The target is an autophagy-related protein from a flowering plant: MAKSSFKQEHDLEKRRAEASRIREKYPDRIPVIVEKSERSDIPNIDKKKYLVPADLTVGQFVYVIRKRIKLSAEKAIFIFVDNVLPPTGAIMSSIYDEKKDEDGFLYVTYSGENTFGDLNFV

The starting design is a 91-residue minibinder: QKSKIPQKSKGGEWEEATEGVEDILEAKNDAELDAALEDFTGDDRAYARGILKSRTYKGIDAVTDKYPQYDDSFVMDVLAHRNRKRARERQ

Here is the predicted structure of the unmutated complex.
């Protein structure tokens, strides 16, 4: 997560204040930042900031990302939180509670390849 | 590692590596669909119905193209609304 474009473009204190304000105003939503993995040639997303309903599943959020980048139905997409592939049936608010950043945003990375599977190589 | 490694697609469908896709695109039955839609009226309801009945991404795209005033936020709200109703019925 050290190379987030959103983190590079915005101060920690501004990010924290924004996430806090969003959570207070919209308690049934989670603030999510979506960014492409630098190692993937999958299309870039044109919107990074999402207010995601707490009850949405990971799989449903993946669909939203696919739609936004207009990914062909035959192409795979994976999302990662803290470099881990979350279960598609998991509830987004549960992921948020466990994995949110210190600034209050949940950072999600998407990739067309399971290249974090380099876990099997040195 | 519990990994669902994708394979080359078969005619535009994800392999079971994306289990649950059918669940995100279809209501279980007409009663569930009607219950999810009862909180929507007018164009909101027509849009939500289109989203919840779609079986393919192309089907959803046709709906979103017809109603350009709606964005991803509304799609997420429709799906989450159905999830909440499903969860309450399991209690």
């Amino acid at each position: 997560m050290a190379k987030s474009s959103f983190k590079q473009e915005h101060d920690l204190e501004k990010r924290r204040a924004e996430a806090s304000r969003i959570r207070e105003k919209y308690p049934d939503r989670i603030p999510v930042i979506v960014e492409k993995s630098e190692r993937s040639d999958i299309p870039n997303i044109d919107k990074k900031k999402y207010l995601v309903p707490a009850d949405l599943t990971v799989g449903q959020f993946v669909y939203v990302i696919r739609k936004r980048i207009k990914l062909s139905a035959e192409k795979a997409i994976f999302i990662f939180v803290d470099n881990v592939l979350p279960p598609t049936g998991a509830i987004m608010s549960s992921i948020y509670d466990e994995k949110k950043d210190e600034d209050g945003f949940l950072y999600v990375t998407y990739s067309g390849e399971n290249t974090f599977g380099d876990l099997n190589f040195v | 590692q519990k990994s669902k490694i994708p394979q080359k697609s078969k005619g535009g469908e994800w392999e079971e590596a994306t289990e649950g896709v059918e669940d995100i695109l279809e209501a279980k039955n007409d009663a569930e669909l009607d219950a999810a839609l009862e909180d929507f009226t007018g164009d909101d309801r027509a849009y939500a119905r289109g989203i919840l009945k779609s079986r393919t991404y192309k089907g959803i795209d046709a709906v979103t193209d017809k109603y350009p005033q709606y964005d991803d936020s509304f799609v997420m709200d429709v799906l989450a609304h159905r999830n909440r109703k499903r969860a309450r019925e399991r209690q």

The site centres on a hydrophobic patch formed by target Val52, Pro53, Leu56, Phe61 and Val64, with charged Arg29, Asp55, Lys67 and Arg68 around it. The binder lays its fifth helix across this patch and its fourth against target Tyr63.

Every structure and outcome here comes from computation rather than measurement. Each trial makes edits to the best binder so far, called the incumbent.

## Trial 1: Positions 6, 72 and 77

Following Pro6Lys + Asp72Glu + Asp77Phe, predicted affinity decreases relative to the incumbent. The binder's loop residue Pro6 rests on target Ala76 and Phe78, while its fifth-helix Asp72 and Asp77 form salt bridges with target Arg68 and Arg29. Glutamate keeps the charge but reaches farther, and phenylalanine discards it. The variant has no reliable pose, so a lost bridge is only a possible cause.

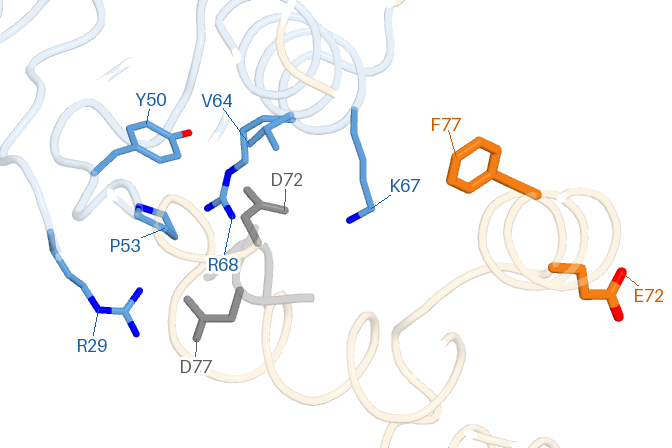
Asp72Glu + Asp77Phe overlaid on the incumbent's pose near target Arg29 and Arg68, with old side chains gray, new ones orange and target residues blue. Here and below, any dashes link polar atoms that lie close in one sampled model; a bond that most other predictions lack is treated as absent in the text.

## Trial 2: Positions 13, 72 and 79

Glu13Tyr + Asp72Ile + Leu79Val is predicted to weaken binding. Binder Glu13, in a loop, has no steady partner. Isoleucine cannot keep the bridge to target Arg68, and valine may fall short of target Leu56 and Gln60, which binder Leu79 reaches. Both are inferences, since the variant's placement is uncertain.

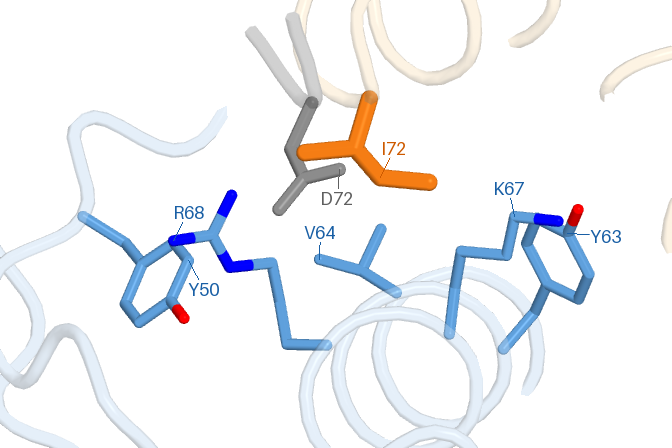
Asp72Ile near target Val64, Lys67 and Arg68.

## Trial 3: Positions 57, 76 and 77

Here's the deal with Tyr57Phe + Met76Lys + Asp77Met: it is modelled to bind worse. Binder Met76 sits in the hydrophobic patch, where burying a lysine's charge would probably be costly. But the binder also loses the acid facing target Arg29 and the hydroxyl of fourth-helix Tyr57, which lies against target Tyr63 and Arg66. No dependable pose emerges.

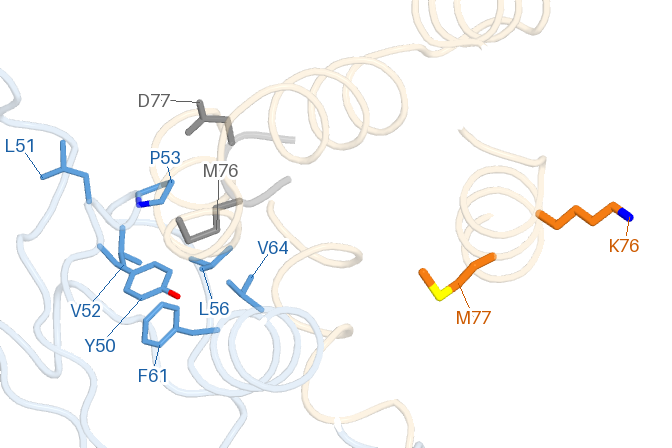
Met76Lys + Asp77Met on the incumbent's pose, with target Val52, Leu56 and Phe61.

## Trial 4: Positions 77 and 83

Computed affinity drops with Asp77Ser + Asn83Lys. On the binder's fifth helix, Asn83 hydrogen-bonds to target Gln60 and the backbone of target Asp55. Lysine is unlikely to reproduce that short amide's geometry, and serine offers target Arg29 no charge. The new contacts are unresolved.

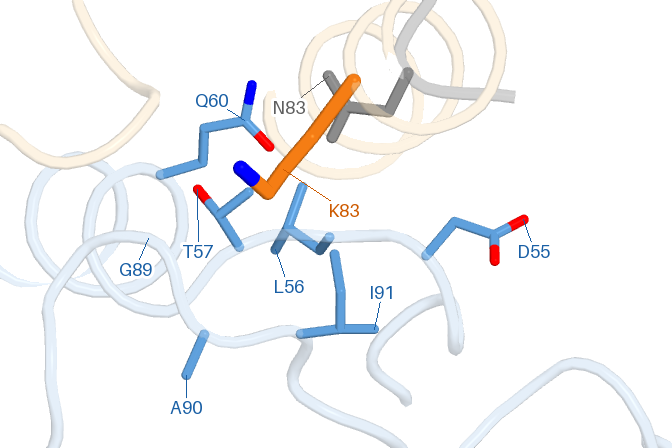
Asn83Lys on the incumbent's pose, near target Asp55, Thr57 and Gln60.

## Trial 5: Positions 61, 82 and 84

The prediction for Asp61Gln + Arg82Gln + Arg84Asn is weaker binding. Binder Asp61, on the fourth helix, only grazes target Lys67. On the fifth, Arg82 brushes target Gln60 and Arg84 forms a salt bridge with target Asp55. Neutralizing all three may spoil the charge match, though there is no trustworthy pose to check.

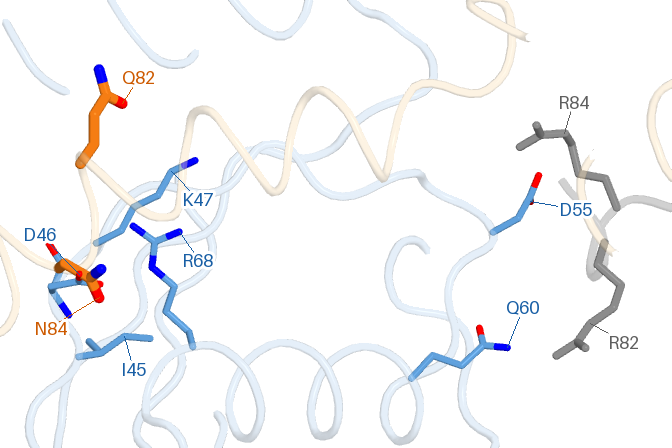
Arg82Gln + Arg84Asn on the incumbent's pose, with target Asp55 and Gln60.

## Trial 6: Positions 24 and 80

The Ile24Leu + Ala80Val variant is expected to bind worse. Ile24, on the binder's first helix, touches target Gly59 and Gln60, while fifth-helix Ala80 lies against target Pro53 and Asp55. Valine may be too bulky there, but the variant cannot be placed reliably and neither edit is tested alone.

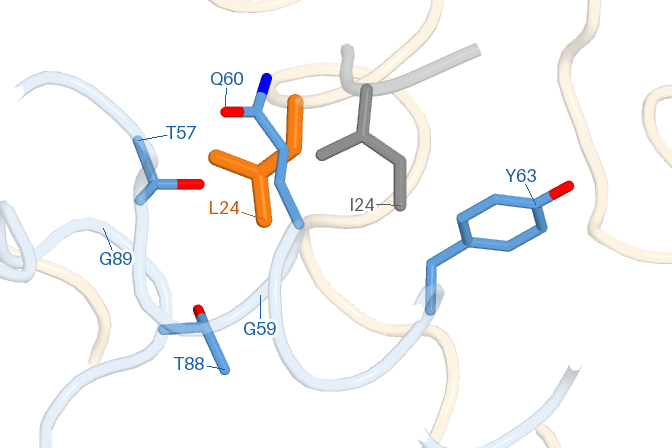
Ile24Leu near target Gly59, Gln60 and Tyr63.

## Trial 7: Positions 24 and 76

With Ile24Ser + Met76Gln, predicted affinity falls below the incumbent's. Both edits turn nonpolar binder contacts polar, and no clear pose results. Glutamine is about methionine's size, so this outcome, like the earlier lysine, hints that the patch around target Phe61 prefers an oily partner.

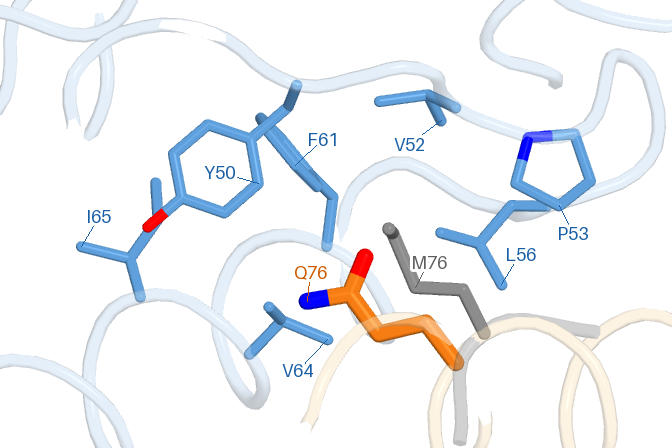
Met76Gln on the incumbent's pose, among target Pro53, Leu56, Phe61 and Val64.

## Trial 8: Positions 12 and 83

Gly12Leu + Asn83Tyr is computed to weaken binding. Binder Gly12 has no steady contact, although leucine would restrict its loop. Tyrosine may be too large to preserve binder Asn83's hydrogen bonds to target Asp55 and Gln60. Where either new side chain settles is unclear.

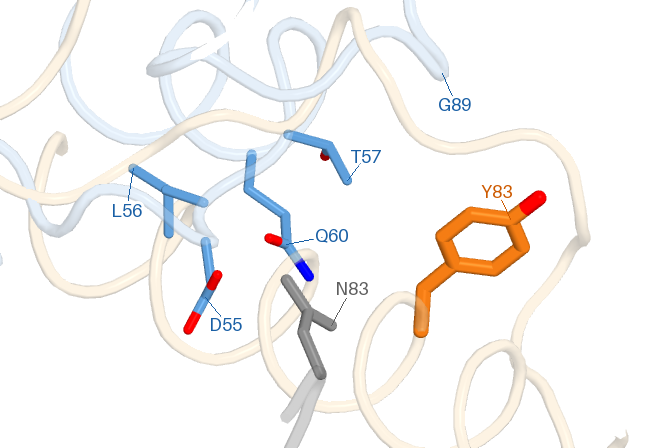
Asn83Tyr on the incumbent's pose, near target Asp55 and Gln60.

## Trial 9: Positions 9, 57 and 72

As for Ser9Asp + Tyr57Lys + Asp72Gln, it is predicted to bind worse. The binder's loop residue Ser9 merely skims target Glu74. The other edits remove a ring from beside target Tyr63 and a charge from beside target Arg68, both plausible costs, though the pose is uncertain. The starting design remains the incumbent.

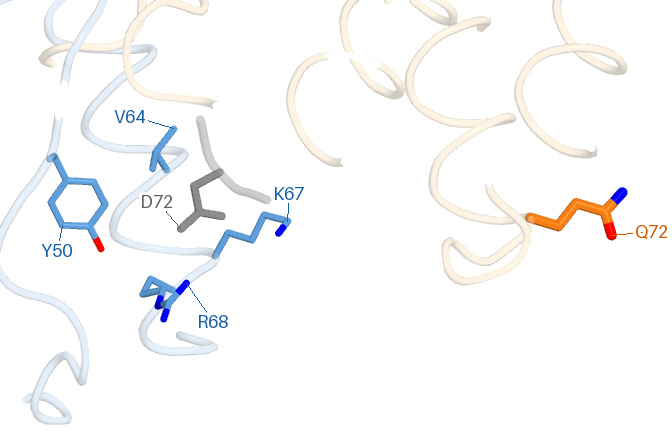
Asp72Gln on the incumbent's pose, near target Val64 and Arg68.

## Trial 10: Positions 8 and 9

Following Lys8Tyr + Ser9Thr, predicted affinity rises sharply. In the binder's loop, Lys8 has no steady partner, but Tyr8 lies against target Lys47 and Leu51 and hydrogen-bonds to the latter's backbone. Binder Thr9 makes no lasting contact.

The pose shifts too. Binder Trp14 gains target Leu51, and binder Asp61 hydrogen-bonds to target Tyr63. Binder Ile24 leaves target Gly59 and Gln60, and binder Tyr57 leaves target Arg66. A better-seated loop may explain the gain, but neither edit can take sole credit. Both are carried forward.

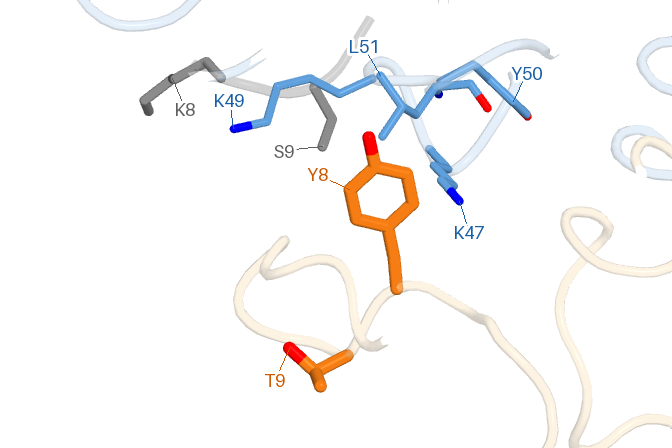
Lys8Tyr + Ser9Thr near target Lys47 and Leu51, with the old binder overlaid on the new pose.

## Trial 11: Positions 8, 57 and 83

Tyr8Asn + Tyr57Trp + Asn83Trp is predicted to weaken binding greatly. Binder Asn8 trades tyrosine's contacts for a hydrogen bond to target Arg68, and binder Trp57 still meets target Tyr63. Binder Trp83 leans on target Thr57 and Ile91, giving up asparagine's hydrogen bonds. Nearby, binder Leu79 loses target Leu56 while gaining a backbone hydrogen bond with target Gln60, which suggests the bulky ring unsettles the fifth helix.

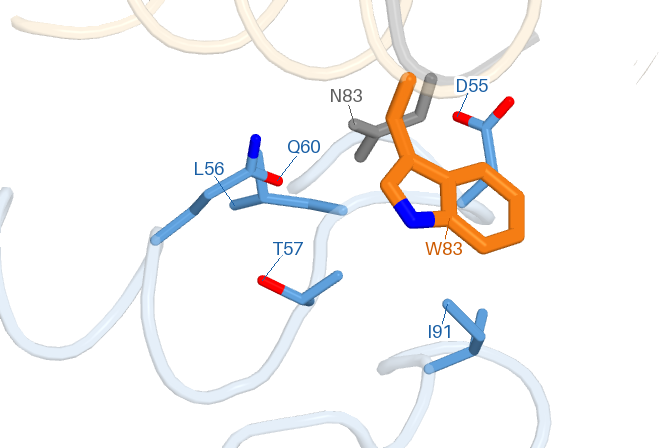
Asn83Trp among target Asp55, Thr57, Gln60 and Ile91.

## Trial 12: Positions 1 and 15

The Gln1Lys + Glu15Pro variant is modelled to bind about the same. Neither original loop residue holds the target steadily, nor does the new lysine. Binder Pro15 reaches target Leu51, and binder Gly12 gains a backbone hydrogen bond with target Lys49. These extra contacts bring no clear benefit, and the incumbent stays.

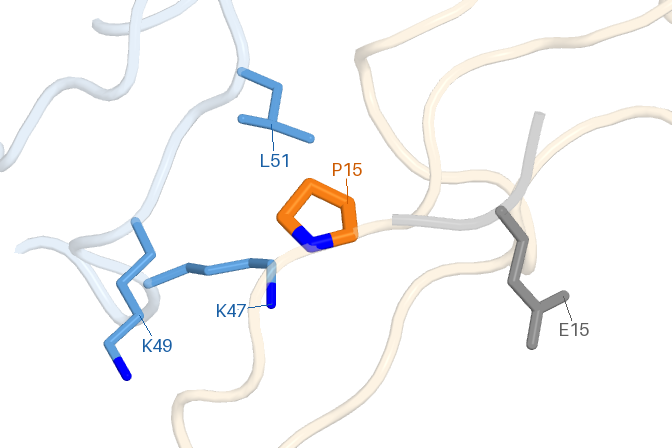
Glu15Pro near target Lys49 and Leu51, with the old binder overlaid on the new pose.

## Trial 13: Positions 57 and 60

Computed affinity falls steeply after Tyr57Phe + Ile60Arg. Both original residues press against target Tyr63 from the fourth helix. Arginine brings a charge to that contact, close to positive target Lys67, which may be unfavorable. With no settled pose, the missing tyrosine hydroxyl remains a suspect too.

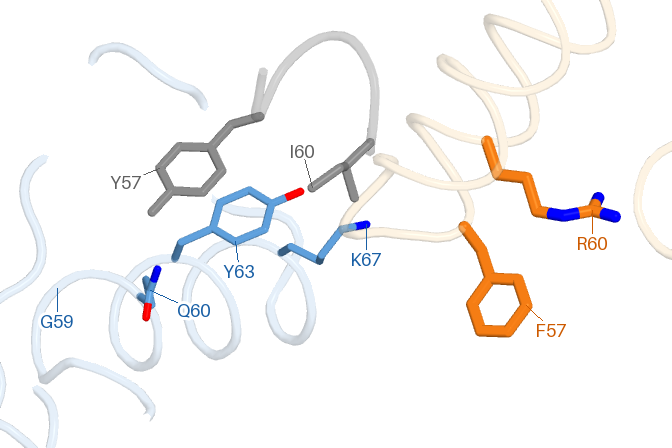
Tyr57Phe + Ile60Arg on the incumbent's pose, near target Tyr63 and Lys67.

## Trial 14: Positions 60, 61 and 77

The prediction for Ile60Met + Asp61Glu + Asp77Gln is much weaker binding. In the incumbent, binder Asp61 hydrogen-bonds to target Tyr63 and pairs with target Lys67. Longer side chains at binder positions 60 and 61 may upset this fit, while glutamine forfeits the salt bridge to target Arg29. The new contacts cannot be read reliably.

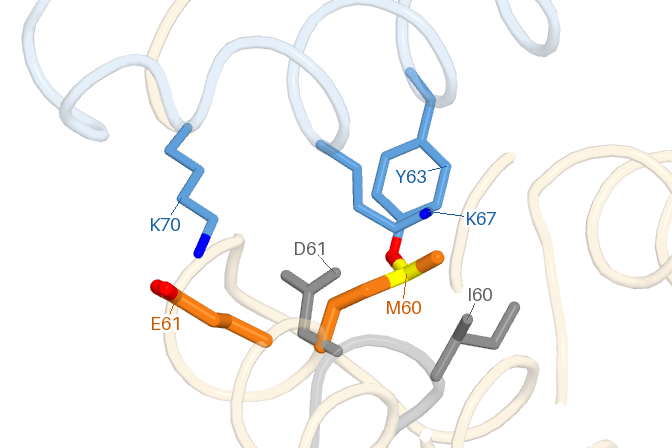
Ile60Met + Asp61Glu near target Tyr63, Lys67 and Lys70.

## Trial 15: Positions 8, 15 and 42

Here's the deal with Tyr8Lys + Glu15Pro + Gly42Ala: it is expected to bind better. The restored binder Lys8 gives up tyrosine's contacts and rests on target Arg68, while binder Pro15 covers target Leu51. Position 42, on the binder's third helix, has no steady contact before or after.

Binder Gly12 gains its backbone hydrogen bond with target Lys49, and new salt bridges link binder Asp71 to target Arg68 and binder Asp72 to target Lys47. Since proline brings no clear gain in trial 12, the combination may be what matters. All three edits enter the incumbent.

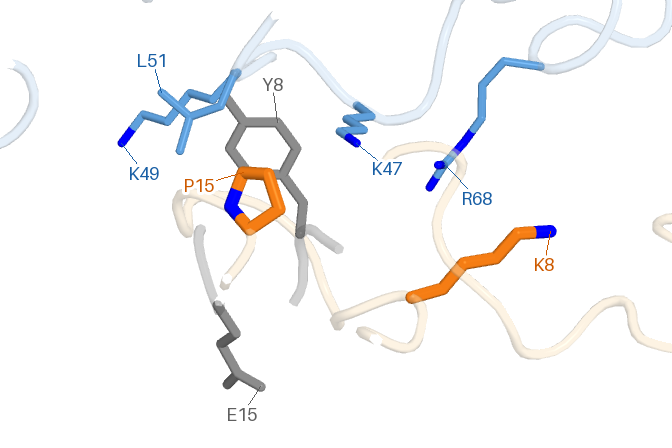
Tyr8Lys + Glu15Pro near target Leu51 and Arg68, with the old binder overlaid on the new pose.

## Trial 16: Positions 71 and 86

With Asp71Tyr + Arg86Ser, predicted affinity decreases. The binder's loop residue Asp71 forms salt bridges with target Lys47 and Arg68, whereas tyrosine only lies against them. Fifth-helix Ser86 loses a glancing touch on target Gln60. Binder Lys8, Pro15 and Asp72 also shed contacts, although binder Ala17 and Ala80 gain some. Lost charge pairing is a plausible cause.

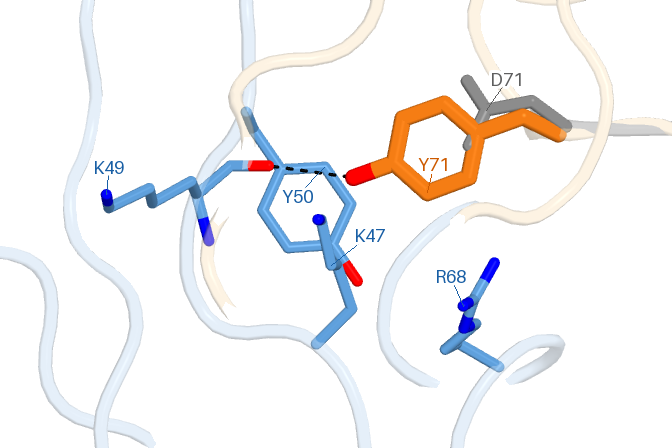
Asp71Tyr near target Lys47 and Arg68.

## Trial 17: Positions 14 and 80

Trp14Phe + Ala80Tyr is computed to weaken binding severely. The binder's loop residue Trp14 fills a pocket lined by target Ile22, Pro31, Ile33, Lys49, Tyr50, Leu51 and Phe105, and hydrogen-bonds to target Glu18. The smaller phenylalanine loses that bond and no longer reaches target Ile33.

Binder Tyr80 keeps alanine's partners, but binder Leu79 loses target Leu56 and binder Arg84 loses target Asp55, as if the ring wedges the helix away. Either edit could be responsible.

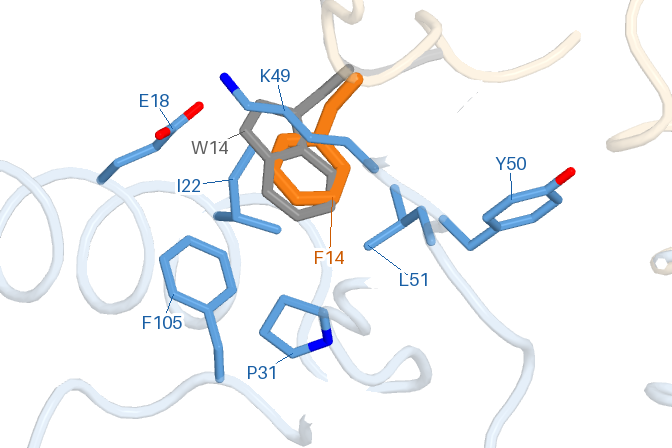
Trp14Phe among target Glu18, Ile22, Leu51 and Phe105.

## Trial 18: Positions 8 and 84

As for Lys8Asn + Arg84Lys, it is predicted to bind about as well as the incumbent. Binder Asn8 hydrogen-bonds to target Arg68 instead of resting on it, and binder Lys84 scarcely reaches target Asp55. Elsewhere, binder Thr64 and Ala80 gain packing while binder Asp61 loses some. The arginine's salt bridge seems dispensable here, but neither edit is kept.

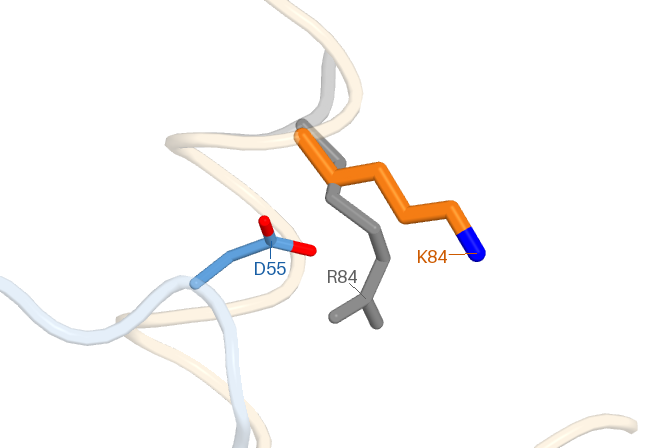
Arg84Lys beside target Asp55.

## What this target wants

The best design overall comes from trial 15: QKSKIPQKTKGGEWPEATEGVEDILEAKNDAELDAALEDFTADDRAYARGILKSRTYKGIDAVTDKYPQYDDSFVMDVLAHRNRKRARERQ

It differs from the start by Ser9Thr + Glu15Pro + Gly42Ala and is predicted to bind far better, with a confidently modelled interface.

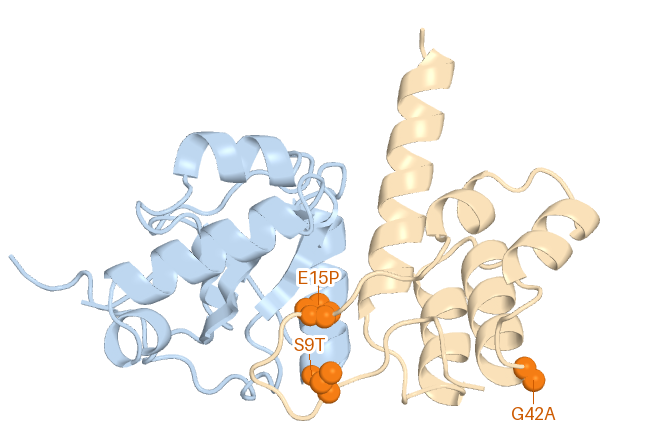
The final complex, with the target pale blue, the binder pale orange and side chains that differ from the start as orange spheres.

The predictions favor two hydrophobic anchors on the binder. One is tryptophan at 14, which fills a pocket and hydrogen-bonds to target Glu18, with Pro15 alongside on target Leu51. The other is methionine at 76, supported by Leu79, on the patch around target Leu56. Binder Tyr57 and Ile60 add aromatic and nonpolar cover for target Tyr63.

Around these, they favor acids at binder positions 61, 65, 71, 72 and 77, facing the target's Lys67, Lys47, Arg68 and Arg29. They also favor a small residue at binder position 80 and a compact hydrogen-bonding amide at 83, while 8 and 84 allow some variety.

The edits to avoid appear to be polar residues at binder position 76, bulk at 80 or 83, and loss of the acids. Every trial combines edits, so each of these preferences remains an inference.